Designing a nanobody against an anti-sigma factor antagonist

An arginine stands out on the target surface studied here, bringing a positive charge to a helix that also offers valine and leucine side chains. The target is an anti-sigma factor antagonist from a Solirubrobacterales bacterium, or possibly one domain of it. All structures and binding outcomes below are computed, not measured.

Target sequence: MITILPVSTELSINRSDDDRGVVLALSGELDVVSAPQLEQCLKEVLAQPDARVLLDLNGLRFVDSAGVSVLIKAKKDAEASGRAVVLRRPTEQLHRVFSLLGLADWLVYED

Starting nanobody: QVQLQESGGGLVQAGGSLRLSCAASGNTFGLIILGWYRQAPGKEREFVAAISRGGRTDYADSVKGRFTISRDNAKNTVYLQMNSLKPEDTAVYYCASNLGRYWGQGTQVTVSS

Computed backbone of the complex, before any changes:
Amino acid sequence: MITILPVSTELSINRSDDDRGVVLALSGELDVVSAPQLEQCLKEVLAQPDARVLLDLNGLRFVDSAGVSVLIKAKKDAEASGRAVVLRRPTEQLHRVFSLLGLADWLVYED
Amino acid sequence: QVQLQESGGGLVQAGGSLRLSCAASGNTFGLIILGWYRQAPGKEREFVAAISRGGRTDYADSVKGRFTISRDNAKNTVYLQMNSLKPEDTAVYYCASNLGRYWGQGTQVTVSS
């Protein structure tokens, strides 16, 4: 343990279901260290014949380029199989990140 | 893991201009957004401007048209050109990365009437 480095917060992914498909609630930070965790989770979920995957972002405090790449790939993979990846409740700061990356109009949101 | 160092603050007369710089060092591979926030005495820290690695920008309404953010990706440096400064722009200006995951120490900007 090195006390001069910032402590990285782990990503937590909580799965549940609703009447339209799978809900994944994300908490913590989505970065190069945690992105593989979400990628693997999405791969398993998209192997199932659900109509929609909902990502609840209310607990997500941070995302880097690796995290964004996972979200983009998941949306493309779902659309290739006729399904949707939909987002819910990004913080104002996270929505600004998506806007600055040119993704706000491309990502689909619901309440 | 990431260090942000601001420079360029100071005292300037109203209507004047000032250019702030912020150099990022350390593990900079994940820095997709660089930006500026400010905090006046007795007020909460507020967003000023941000720029993505690809060059998209966003500005607070109170500075739009007067401030310009830019970045040099090769130097991992972000700049804030502040024109037509007003006394209400007086604040400590903070460089921030990725929505404030990392913060600089701040640089004072004082605009006198």

Residues are numbered sequentially along each chain, without an antibody numbering scheme. Each mutant is built on, and compared with, the best design so far, called the template.

Mutant 1. The swap D58A lies in CDR2, where the aspartate forms a salt bridge with target R96 and rests against target L100. It is predicted to destabilize the complex, and the template stays. No reliable binding pose emerges, perhaps because alanine leaves the arginine without a polar neighbour.

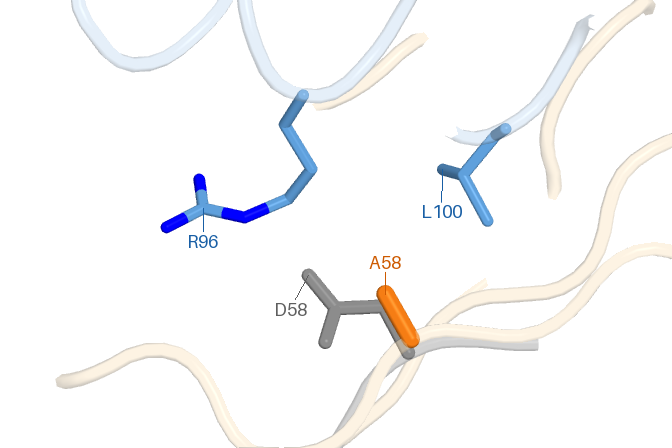
D58A beside target R96 and L100, with the old side chain gray, the new one orange and target residues blue. The close-ups each come from a single predicted structure, whose polar contacts are dashed; the text counts only contacts that most of the models share.

Mutant 2. Next comes I33W+R56E+L99H+R101V. Binder I33 touches target V97 and L100, R56 lies along target L100, L101 and G102, and L99 meets target Q93 and V97. Binder R101 pairs with target E29 and D31 and leans on F62. The set is predicted to be severely damaging and is dropped. The model cannot place it with confidence. Crowding by tryptophan and lost charge pairing are plausible causes, but neither is isolated.

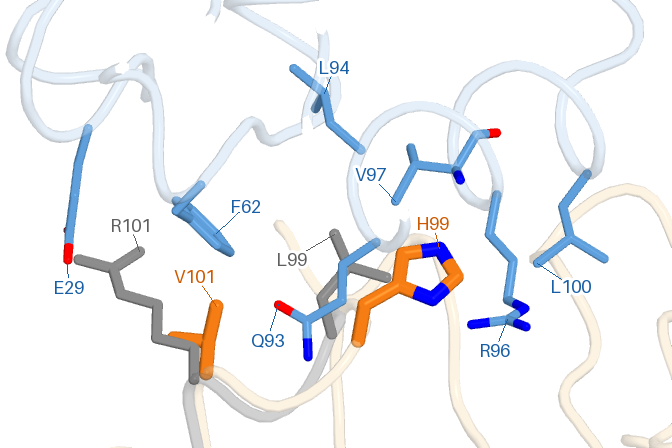
R101V and L99H, laid onto the earlier pose, near target E29, F62, Q93, R96 and V97.

Mutant 3. In CDR1, I32E replaces an isoleucine that contacts target D64 and S65. This is expected to enhance affinity, and it becomes the template. The glutamate lies against target L101, while binder L99 gains a backbone hydrogen bond to target Q93 and contact with R96. Glutamate finds no charged partner, so the benefit may come from the loops settling differently.

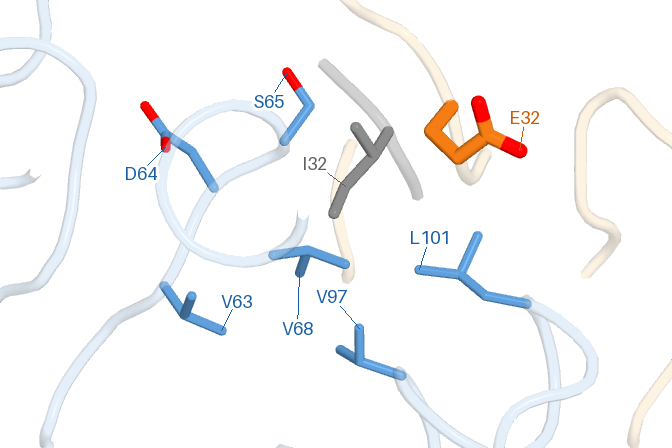
I32E with target D64, S65, V68, V97 and L101.

Mutant 4. G30S alters a CDR1 glycine that has no lasting contact with the target. Predicted affinity is essentially unchanged, so the template stays. The serine also fails to engage the target, which probably explains the indifference.

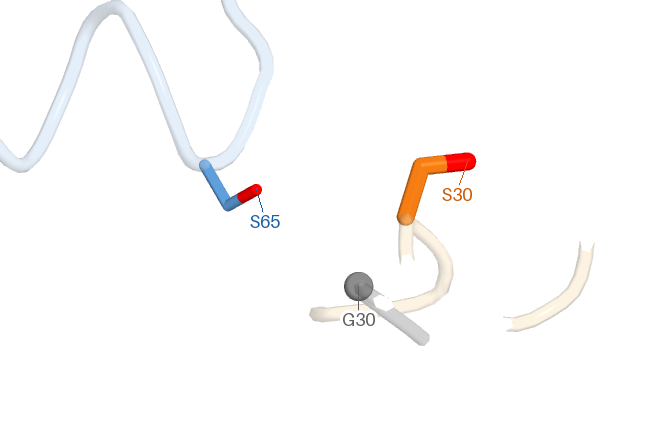
G30S near target S65.

Mutant 5. Consider I33L+S52E+R56S+R101K. Binder I33 and R56 both cover target L100 and its neighbours, S52 touches L100 and hydrogen-bonds to its backbone, and R101 here rests on target F62. A large loss of affinity is expected, and the swaps are discarded. No dependable pose is found. Glutamate at 52 could clash with the backbone that serine bonded to, though the other swaps may share the blame.

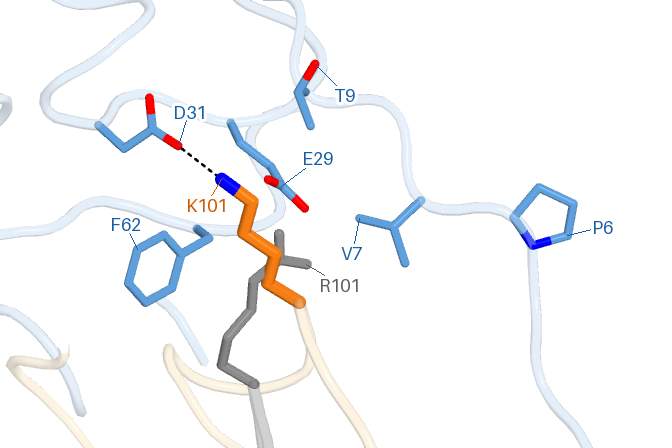
R101K with target E29, D31 and F62.

Mutant 6. R56I exchanges the CDR2 arginine lying across target L100, L101 and G102. The swap is predicted to be tolerated, with no gain, and is not kept. Isoleucine still reaches both leucines, suggesting that the arginine contributes mainly through its hydrocarbon stem.

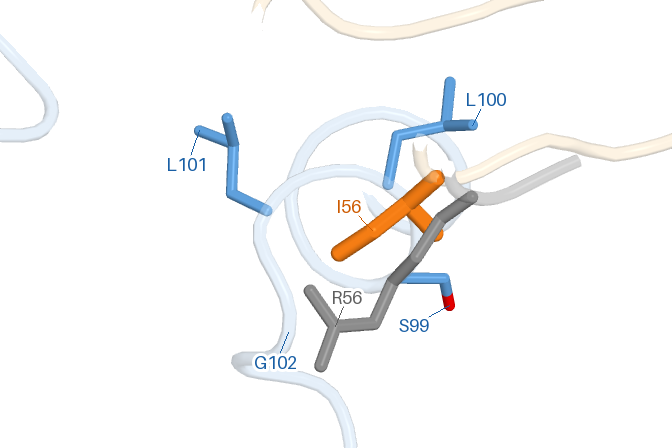
R56I beside target S99, L100, L101 and G102.

Mutant 7. In CDR3, G100S changes a glycine with no consistent target contact. It is predicted to stabilize the complex greatly and gives the new template. The serine only grazes target F62 and D64, but the pose shifts. Binder F29 now meets target S65, V68 and L101, while binder L99 leaves target Q93 and R96 and lies by D64, S65, V68 and V97, bonding backbone to backbone with S65. Serine is less flexible than glycine and may favor this loop arrangement.

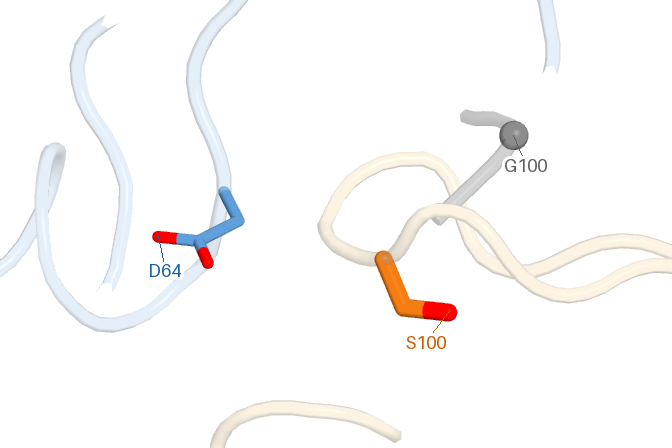
G100S near target D64, with the old binder laid onto the new pose.

Mutant 8. The combination is I33L+D58E+N98Q+L99E. Binder I33 contacts target V97, L100 and L101, D58 pairs with target R96, N98 brushes target V63, R96 and V97, and L99 occupies its new site by target S65. The mutant is expected to reduce affinity and is set aside. L33 keeps the same partners, and Q98 hydrogen-bonds to target R96 and the Q93 backbone. However, E58 lacks the salt bridge, E99 loses target V68 and V97, and binder F29 disengages. Lost hydrophobic contact may outweigh the added bonds.

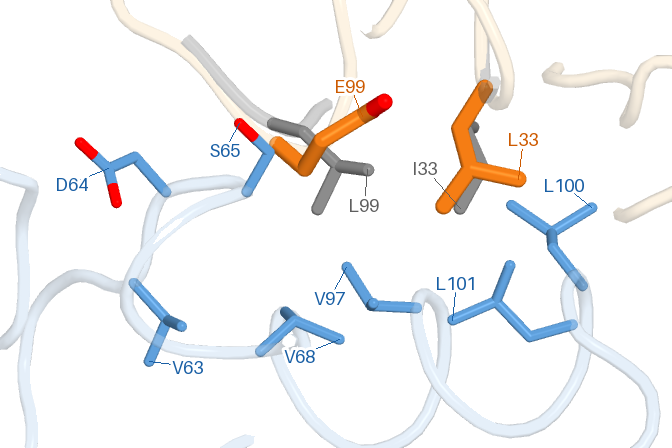
L99E and I33L with target D64, S65, V68, V97, L100 and L101.

Mutant 9. F29T+I33K+S100F+R101Y alters CDR1 and CDR3. Binder F29 lies on target S65, V68 and L101, I33 on target V97, L100 and L101, and S100 skims target F62 and D64. Binder R101 bridges to target E29 and D31, touches F62 and bonds to the S8 backbone. The prediction is a strongly destabilized complex, so the template stands. The pose is too uncertain to read, but burying lysine among hydrophobic residues and removing salt bridges could both be costly.

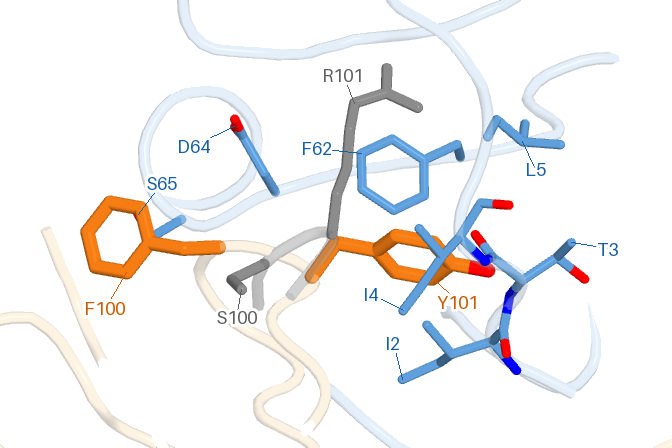
R101Y and S100F, laid onto the earlier pose, near target I2 to L5, F62, D64 and S65.

Mutant 10. I33L now appears alone, at the isoleucine touching target V97, L100 and L101. It is predicted to be damaging and is not kept. Leucine retains those partners, yet the pose moves: binder F29 loses target L101, binder S52 loses target L100, and binder L99 loses target D64. Shape evidently matters as well as hydrophobicity, since these isomers differ only in where they branch.

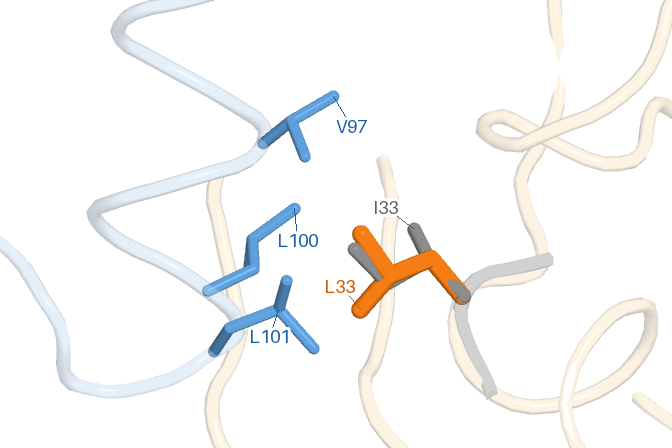
I33L against target V97, L100 and L101.

Mutant 11. Take F29W+D58E+N98S+S100A. Binder F29 contacts target S65, V68 and L101, and D58 pairs with target R96. Binder N98 lightly touches target V63, R96 and V97, as S100 does target F62 and D64. Affinity is expected to fall, leaving the template in place. W29 keeps only target S65, E58 meets target R96 and L100 without a salt bridge, S98 grazes target F62, and A100 makes no stable contact. Binder L99 also loses target V68 and V97, and binder R101 its bridge to D31. The cost seems spread across the interface.

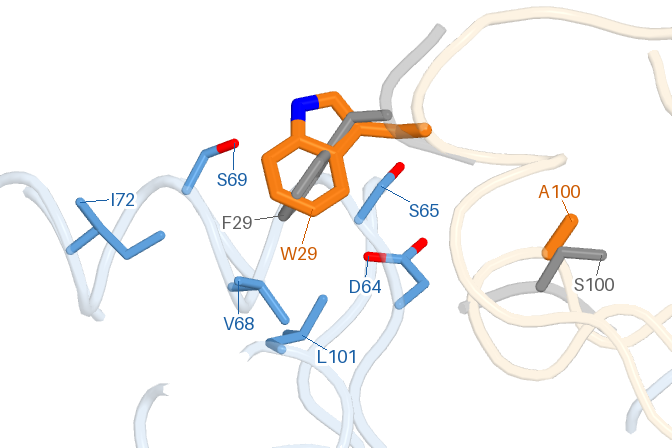
F29W and S100A with target D64, S65, V68 and L101.

Mutant 12. N98L replaces the CDR3 asparagine that skims target V63, R96 and V97. It is predicted to be neutral and is not adopted. Leucine brushes the same residues and target L100, while binder F29 loses target L101 and binder L99 loses target V68. Those particular contacts therefore seem dispensable.

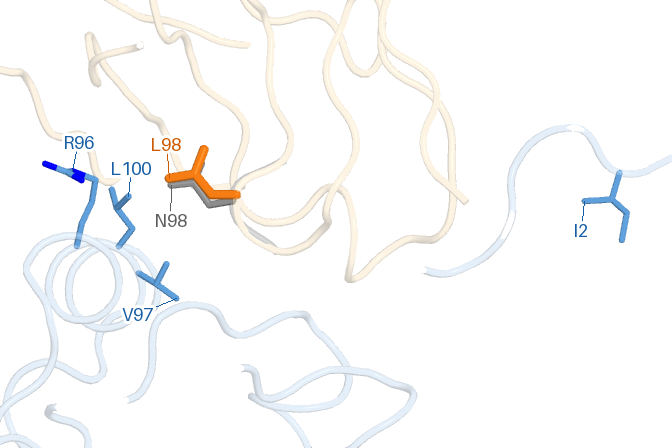
N98L near target I2, R96, V97 and L100.

Mutant 13. Here the swaps are G30S+R56K+D58N+N98L. Binder G30 now grazes target S65, R56 rests on target L100 and G102, D58 pairs with target R96, and N98 skims target V63, R96 and V97. The set is predicted to be advantageous and becomes the template. S30 hydrogen-bonds to target S65, K56 to the target S99 backbone, and N58 to target R96. Both K56 and N58 touch target L100, while L98 stays peripheral. Binder S52 loses its hold on target L100, and binder F29 loses target L101. The new hydrogen bonds may more than compensate, but no single swap can be credited.

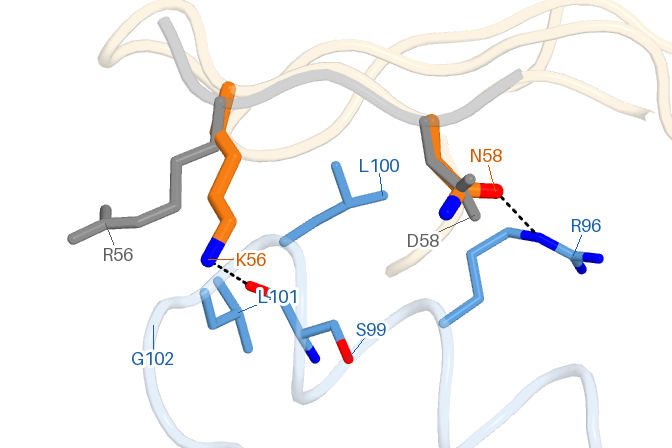
R56K and D58N with target R96, S99, L100, L101 and G102.

Mutant 14. In I33V+T57Y+N58I+R101K, the original binder I33 contacts target V97, L100 and L101, T57 brushes target L100, and N58 bonds to target R96. Binder R101 pairs with target E29 and D31 over F62. These swaps are predicted to destabilize the complex and are dropped. V33 no longer reaches target V97, Y57 stays marginal, I58 cannot hydrogen-bond to target R96, and K101 keeps target E29 and F62 but loses D31. Several small losses probably add up.

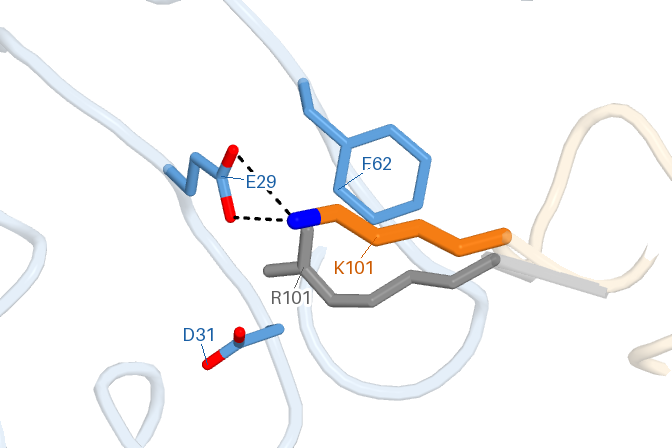
R101K beside target E29, D31 and F62.

Mutant 15. T57M changes a CDR2 threonine in faint contact with target L100. No real change in affinity is expected, and the template stays. Methionine makes equally little contact, as befits a position at the rim.

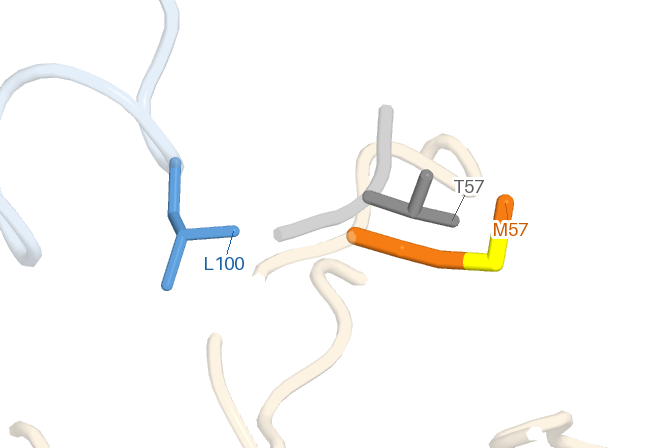
T57M near target L100.

Mutant 16. N58S shortens the asparagine that hydrogen-bonds to target R96 and touches target R96 and L100. The swap is predicted to be tolerated without benefit and is not kept. Serine retains the packing but not the bond, and binder S52 regains target L100. The bond thus appears optional in this template.

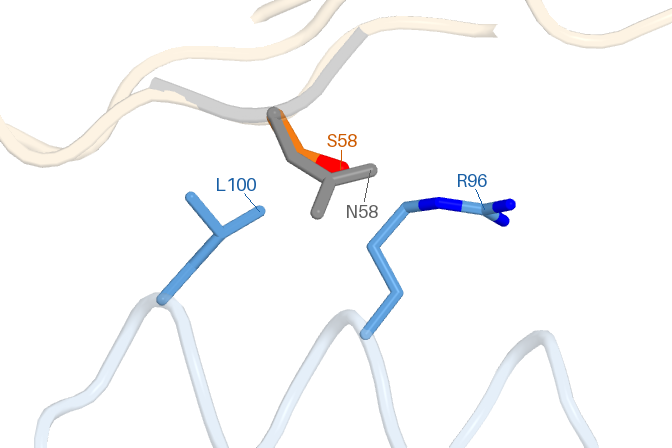
N58S with target R96 and L100.

The best design is mutant 13, carrying G30S+I32E+R56K+D58N+N98L+G100S. Its interface is modelled with confidence, and its predicted binding is far better than that of the start.

Final nanobody: QVQLQESGGGLVQAGGSLRLSCAASGNTFSLEILGWYRQAPGKEREFVAAISRGGKTNYADSVKGRFTISRDNAKNTVYLQMNSLKPEDTAVYYCASLLSRYWGQGTQVTVSS

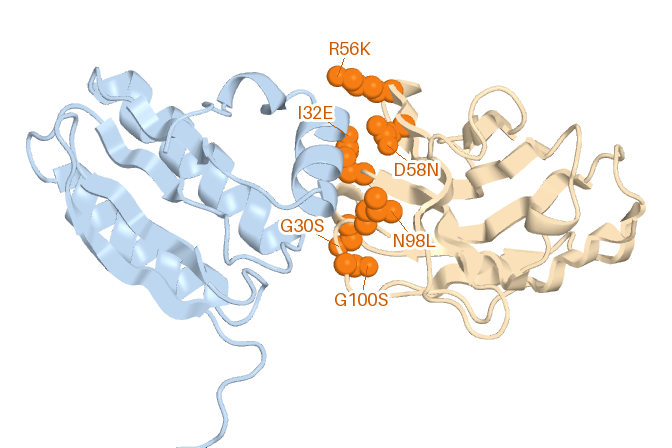
The final complex, with the target pale blue, the binder pale orange and side chains that differ from the start as orange spheres.

What does this target want? The predictions favor covering its V97, L100 and L101 with isoleucine at binder position 33, flanked by E32 and a side chain with a hydrocarbon stem at 56. Target R96 suits a compact polar residue at binder 58, not necessarily charged, with framework F47 alongside and binder Y37 bonding to nearby target Q93. Around target S65, the favored binder residues are F29, S30 and L99, supported by serine at 100, the largest predicted gain from one swap. Arginine at binder 101 spans target E29 and D31 while resting on F62. Binder positions 57 and 98 appear more permissive.

The predictions argue against leucine at binder 33 and alanine at 58. Glutamate at 58, charge at 33 or 99, and replacement of binder F29 or R101 also fare poorly, although only in combinations, so those warnings are less certain.